Researcher: The target is a blue (type 1) copper domain protein from Bacillota: MIPRPVPAAPTRMAPAPRRRSACRLAAVLAAASLLAAGCTPRSWGPRTLTVAMTPDFAFQPRELAVKPGETVRIVLINRDDRLPHELRSGGRLGPDLRLAPGERREWQWTAPAEPGAIVFWCGMPGHRKNGMAGRVVVRASP

The starting design is a 71-residue minibinder: MVDIPKIAKDKKVFRELNMIYFKLKENGADNLSEEVIEKIEKDIKIIKDEFGIELELTKEFLEKLIKFFDQ

Folding the sequences together gives this model.
Amino acid sequence: MIPRPVPAAPTRMAPAPRRRSACRLAAVLAAASLLAAGCTPRSWGPRTLTVAMTPDFAFQPRELAVKPGETVRIVLINRDDRLPHELRSGGRLGPDLRLAPGERREWQWTAPAEPGAIVFWCGMPGHRKNGMAGRVVVRASP
Amino acid sequence: MVDIPKIAKDKKVFRELNMIYFKLKENGADNLSEEVIEKIEKDIKIIKDEFGIELELTKEFLEKLIKFFDQ
């Protein structure tokens, strides 16, 4: 399944700034106001997995572990300053992506319910043959 | 003539050769503009300056490069 965009809500807002707020000030609001989102930054979103594509024709890390059914935020970064690189997975991590030098993309992805491995690779000519591949391992104990 | 598979075992050399190959595929190897030729000559110079490998921009070189990456 192609990962869907994050529903509208998570990062909001943050208005943050409205000053009011140093985090301490927000914390002293009344008990009922403990429900208020004051100045605290919120990061209740899913766990973030960062994957770099490097000039050495590699994904770093080369292997990632997730639990069955886990939702994660994937951050993909092309750390090559001269070549584009791709993430291909046959649709299993989302649509194929080509990142320009230095580009960054992110999306949410939910792992399958069944344990197994999802192979991913760079589709630029010659890169996979030069070792540019990796996998996401879906297992109960990552 | 330089043995492309041999020098490409060094990943840094492979990378520079891949840069040339990508320009050929984007622009068509049989109809290179002067702008693209200049960029390829710069890549060849990098290979010489950083790795000591002499390459010439010839039809034979380009054909061997395409064959190497197309397999």

Where do they meet?

Modeller: Mostly along the binder's second helix. It lies against target F57, on a strand, and target loops carrying D56, D80 to P84, and M124 to N130. The structures and binding outcomes discussed here are all computed predictions, not measurements.

Researcher: Binder R15, on that helix, rests against target F57 and forms salt bridges with D80 and D81, close to the like-charged R82. Is R15→A better, worse or the same for binding?

Modeller: Worse, by prediction, so R15 stays. The variant has no reliable placement on the target. Losing the salt bridges may be the cost in this sequence.

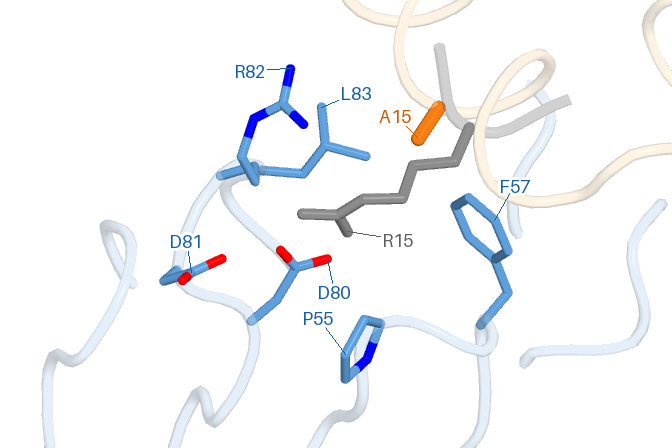
R15→A near target F57, D80, D81 and R82, with the old side chain gray, the new one orange and target residues blue. Only one of the repeated predictions is pictured each time, with dashes for its possible hydrogen bonds; the text follows the consensus of the predictions, so the two can differ.

Researcher: Binder I46, on the third helix, only grazes target R82. True or false: I46→E strengthens binding.

Modeller: False; predicted binding is essentially unchanged, and I46 stays. Glutamate also just brushes R82, so the opposite charges form no salt bridge.

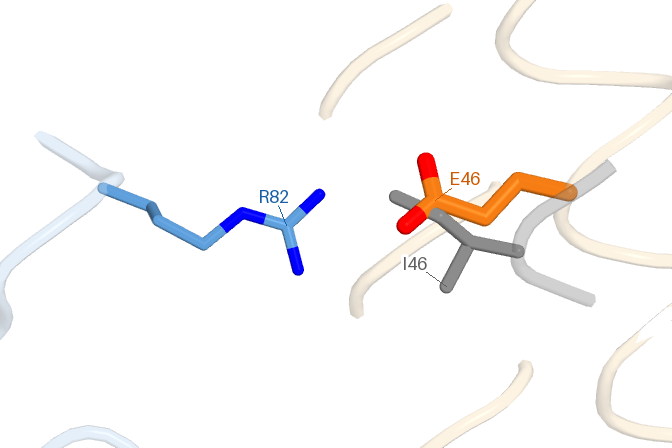
I46→E beside target R82.

Researcher: Binder N18, on the second helix, hydrogen-bonds to target H127 and the backbone of P125. Would N18→P hurt the binder's grip?

Modeller: Yes, it is expected to weaken binding greatly, and it is dropped. No dependable bound arrangement emerges. Proline cannot donate hydrogen bonds and tends to kink helices, so it probably disturbs the main binding surface.

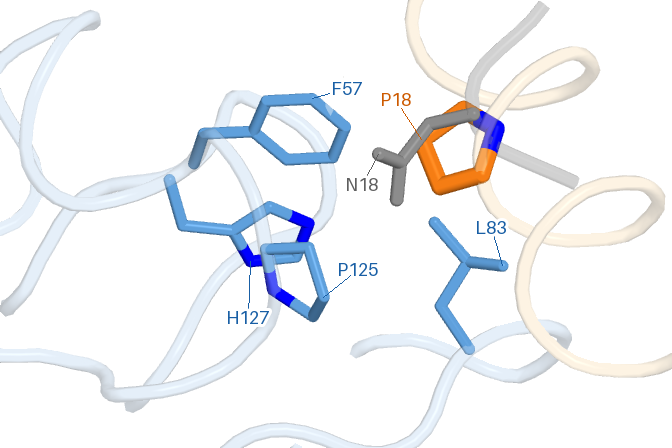
N18→P among target F57, L83, P125 and H127.

Researcher: Binder L57 sits in a loop, without lasting target contact. Would you expect L57→F to destabilise the complex?

Modeller: No, predicted stability stays about the same, so leucine remains. The new ring finds no steady partner on the target either, which probably explains why.

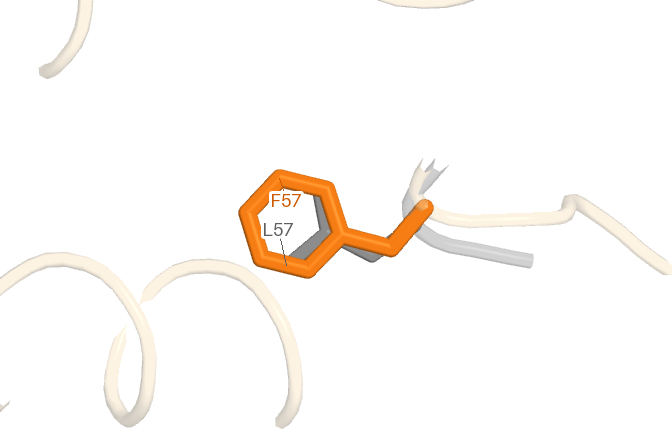
L57→F on the binder, with no target residue close enough to draw.

Researcher: Binder K11, on the second helix, hydrogen-bonds to the backbones of target D56 and N130 and leans against N130. Tell me what K11→Q does to affinity.

Modeller: It leaves predicted affinity about unchanged, and K11 stays. Glutamine lies against target F57 and hydrogen-bonds to N130, apparently an even trade between two long polar side chains.

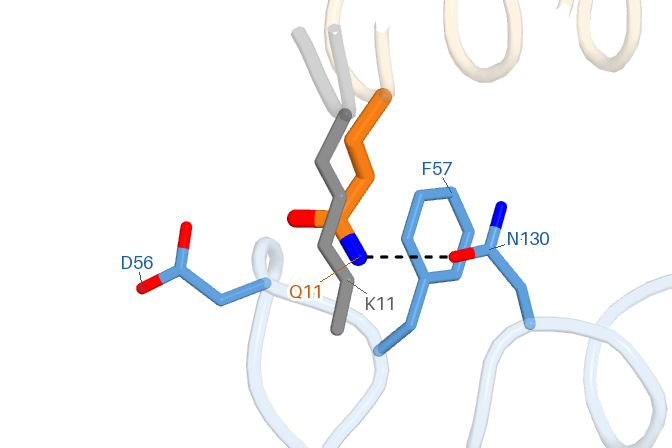
K11→Q near target D56, F57 and N130.

Researcher: Binder F14, on the second helix, nestles against target F57, G126 and N130. Binder Q71, at the chain's end, makes a backbone hydrogen bond to target K129. How does F14→Q + Q71→Y compare with the best design so far?

Modeller: It is predicted to be far worse, and neither edit is kept. The binder has no convincing docked position. Replacing a well-packed ring with a polar amide is a plausible cause, but the two edits cannot be separated.

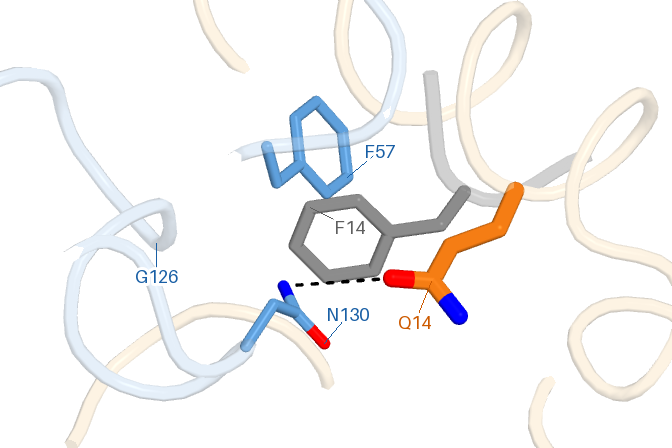
F14→Q beside target F57, G126 and N130.

Researcher: Back to binder R15, paired with target D80 and D81. True or false: R15→K strengthens binding.

Modeller: False; modelled binding gets weaker, so arginine remains. The bound geometry is uncertain. Lysine keeps the charge but may not reproduce the hydrogen bonds of arginine's broad, flat tip.

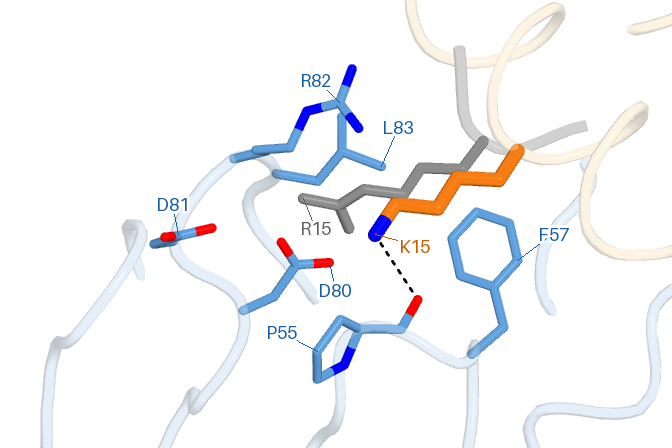
R15→K near target F57, D80, D81 and R82.

Researcher: Binder F14 contacts target F57, G126 and N130, while Y21, on the same helix, covers target P125. Would F14→T + Y21→W loosen the grip?

Modeller: Yes, predicted binding weakens, and both edits are dropped. The new contacts cannot be trusted. Threonine may fill too little space, or tryptophan may crowd the proline.

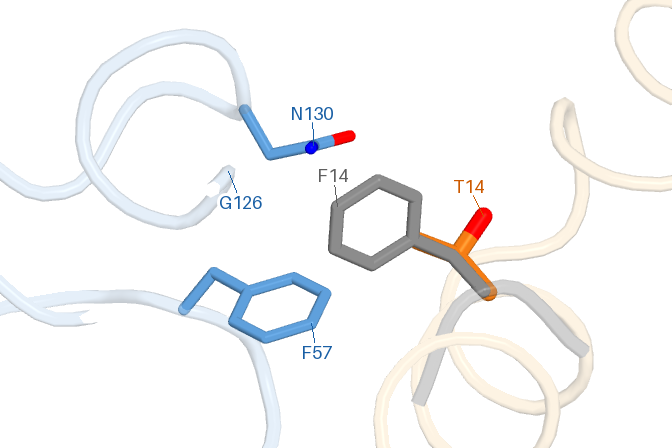
F14→T with target F57, G126 and N130.

Researcher: Would you expect F14→H + N18→H to destabilise the complex? It replaces both the binder's ring against target F57 and its amide bonded to target P125 and H127.

Modeller: Yes, severely, according to the prediction, so neither is kept. No clear binding mode appears. Histidine is more polar than phenylalanine and bulkier than asparagine, and either mismatch could matter.

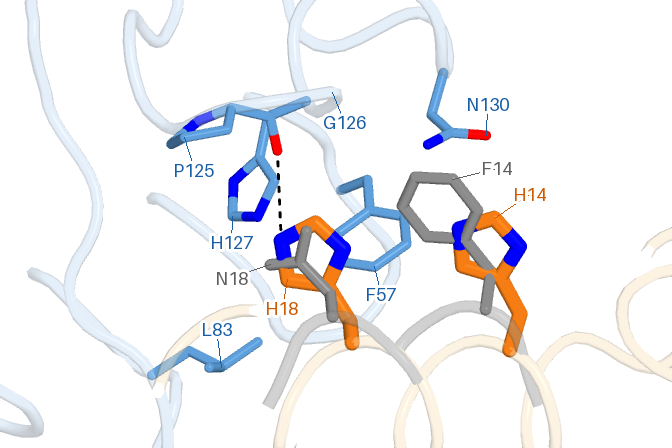
F14→H + N18→H among target F57, P125, G126, H127 and N130.

Researcher: Binder F22, on the second helix, lies against target P84 and M124. What does F22→L do to affinity?

Modeller: It raises predicted affinity, making this the best design so far. Leucine keeps both contacts, and binder F69, on the fourth helix, now meets target P125. A smaller side chain may let the surfaces settle together more easily.

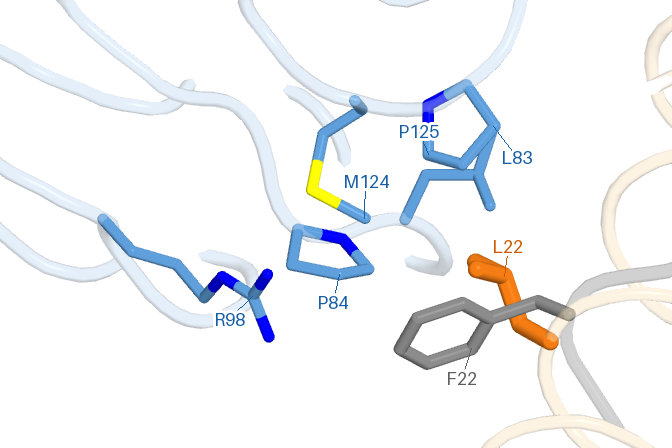
F22→L near target L83, P84, M124 and P125.

Researcher: With L22 in place, binder R15 still pairs with target D80 and D81 and touches F57, but also presses against R82. Is R15→A now better, worse or the same?

Modeller: Better, by prediction, and it is carried forward. Alanine keeps only the F57 contact. The same edit was unfavourable alongside binder F22; with the two arginines now pressed together, relieving their repulsion may outweigh losing the salt bridges.

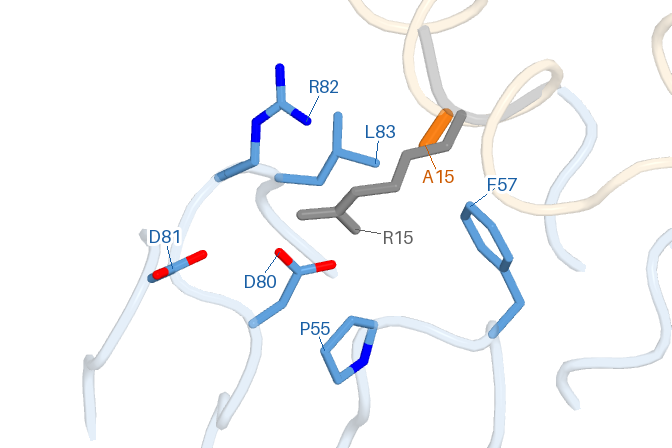
R15→A beside target F57, D80, D81 and R82.

Researcher: Binder I46 now has no persistent target contact. True or false: I46→E strengthens binding here.

Modeller: False; computed binding is essentially unchanged, and I46 remains. Glutamate makes no lasting contact either, presumably lying too far from the interface.

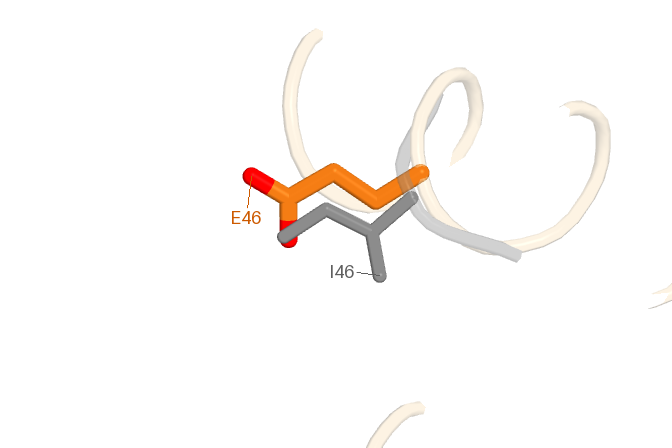
I46→E, with no target residue near enough to show.

Researcher: Binder A15 touches only target F57. Would A15→K hurt the grip?

Modeller: Yes, it is predicted to weaken binding, so alanine stays. Lysine forms a salt bridge with target D80, hydrogen-bonds to the P55 backbone and touches F57, R82 and L83. However, it returns positive charge to R82's vicinity, while binder K11 loses a contact with target F57 and binder L22 loses target P84. Those costs seem to exceed the gains.

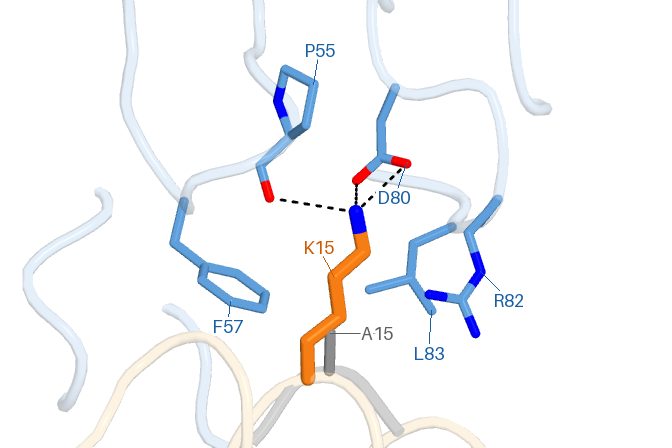
A15→K among target P55, F57, D80, R82 and L83.

Researcher: Binder L22 now contacts target P84, M124 and P125, while binder Q71 only skims target K129. Would you expect L22→K + Q71→E to destabilise the complex?

Modeller: No, the complex is predicted to be stabilised, and both edits join the best design so far. K22 retains only target P84, and E71 makes a backbone hydrogen bond to target K129. Binder N18 gains target L83 but loses its bond to P125, and binder K11 leaves target F57. Lysine's hydrocarbon stem may stand in for leucine, while glutamate may complement K129's charge. Neither edit can take the credit alone.

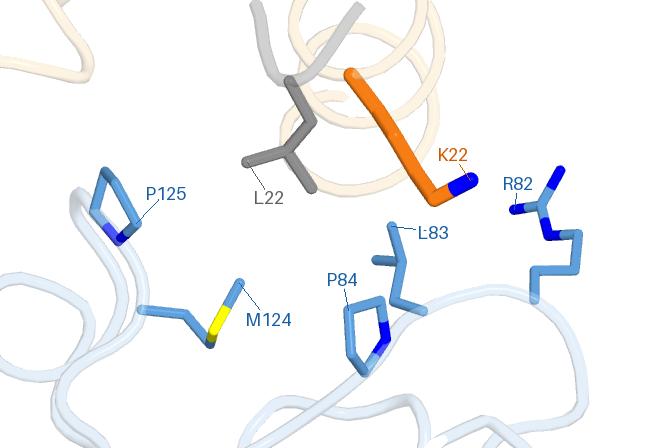
L22→K near target P84, M124 and P125.

Researcher: In this design, binder I46 still lacks a steady target partner. Tell me what I46→E does to affinity.

Modeller: It lowers predicted affinity and is dropped. Glutamate has no steady partner either, yet binder K11 loses its bond to the target D56 backbone, and binder F14 loses target G126. Contacts at position 46 do not explain this.

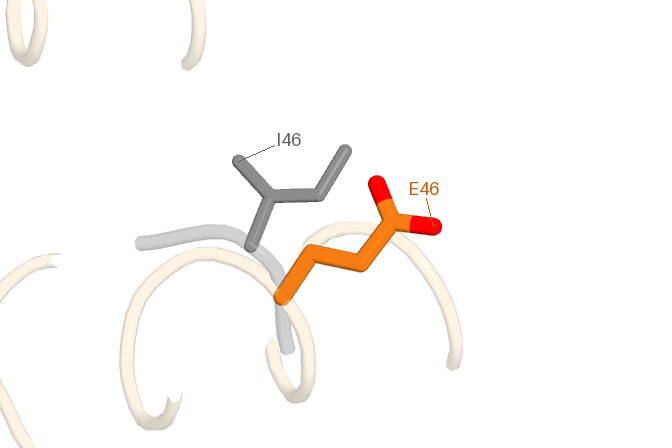
I46→E, with no target residue within drawing range.

Researcher: Binder E16, on the second helix, forms a salt bridge with target R82. Binder F69 rests on target P125 and shares a backbone-to-backbone hydrogen bond with G126. Is E16→D + F69→S better, worse or the same?

Modeller: Far worse in the predictions, so both are discarded. The binder finds no well-defined position. Aspartate may be too short for the salt bridge, and serine too small to cover the proline; either or both could be responsible.

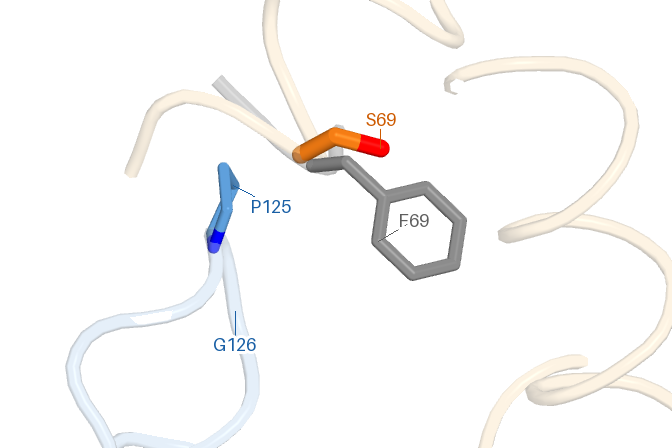
F69→S beside target P125 and G126.

Researcher: Binder F14 now touches target H127 as well as F57, G126 and N130. True or false: F14→E strengthens binding.

Modeller: False; predicted binding gets far weaker, and F14 stays. No trustworthy complex emerges. Glutamate probably sacrifices the ring's packing and puts a charge where water has limited access.

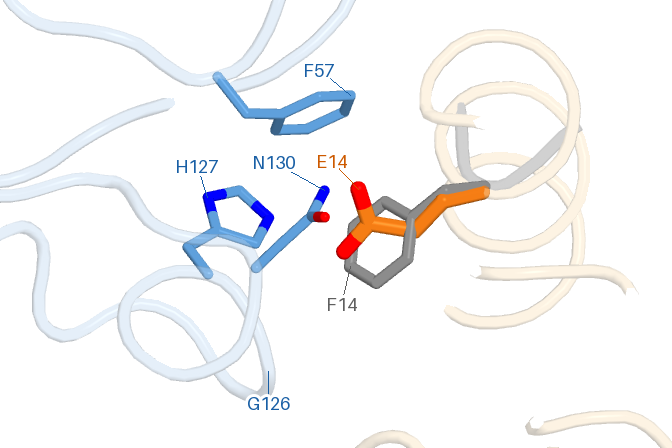
F14→E, laid onto the earlier design's pose, with target F57, G126, H127 and N130.

Researcher: Binder F14 has those same neighbours, and binder E71 bonds through its backbone to target K129. Would F14→M + E71→Y hurt the grip?

Modeller: Yes, modelled binding weakens greatly, and neither edit is kept. Methionine retains target F57 and N130 but loses G126 and H127. Tyrosine keeps the backbone bond to K129, and binder F68 adds another. Meanwhile, binder K11 loses its bond to target D56, and binder F69 loses target P125. A flexible chain may replace a flat ring poorly, though losing E71's charge could also contribute.

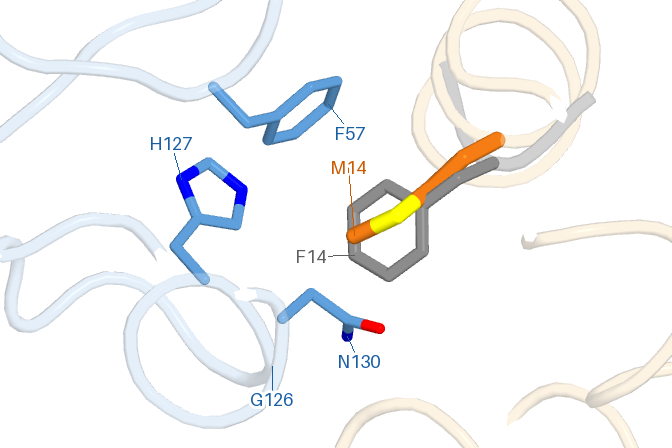
F14→M among target F57, G126, H127 and N130.

Researcher: Which design is best overall?

Modeller: The one carrying R15→A + F22→K + Q71→E, predicted to bind far better than the start, with a confidently modelled interface: MVDIPKIAKDKKVFAELNMIYKKLKENGADNLSEEVIEKIEKDIKIIKDEFGIELELTKEFLEKLIKFFDE

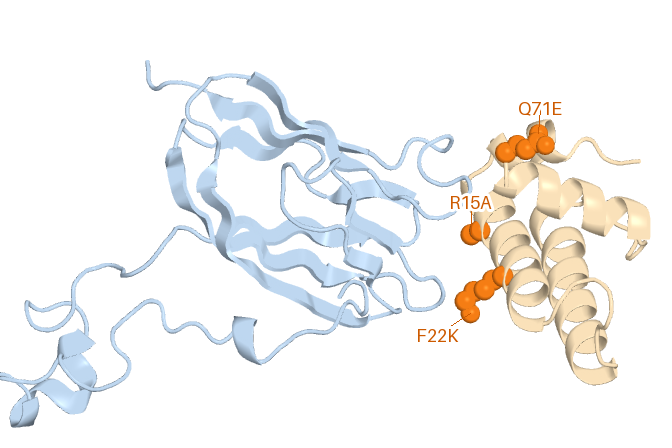
The whole final complex, with the target pale blue, the binder pale orange and side chains that differ from the start as orange spheres.

Researcher: What does this target want from a binder?

Modeller: The predictions favor a helix with phenylalanine at binder position 14, against target F57, G126, H127 and N130. Every variant replacing it fares worse, although only glutamate is tested alone. They also favor binder N18 hydrogen-bonding to target H127, and a long polar residue, lysine or glutamine, at binder position 11 near target N130.

Around these, binder E16 pairs with target R82, binder M19 lies against target R82 and L83, and the binder's Y21 and F69 rings cover target P125, though their individual contributions are not isolated. At binder position 22, beside target P84, leucine is preferred to phenylalanine, and lysine does better still when accompanied by E71 near target K129. With binder L22 in place, alanine at 15 is favored over arginine or lysine.

The predictions argue against proline at binder position 18, negative charge at 14, lysine at 15, and shortening 16 and 69 together. Edits off the interface bring no predicted gain, and an edit's effect can reverse when another position changes, so each needs judging in the sequence that will carry it.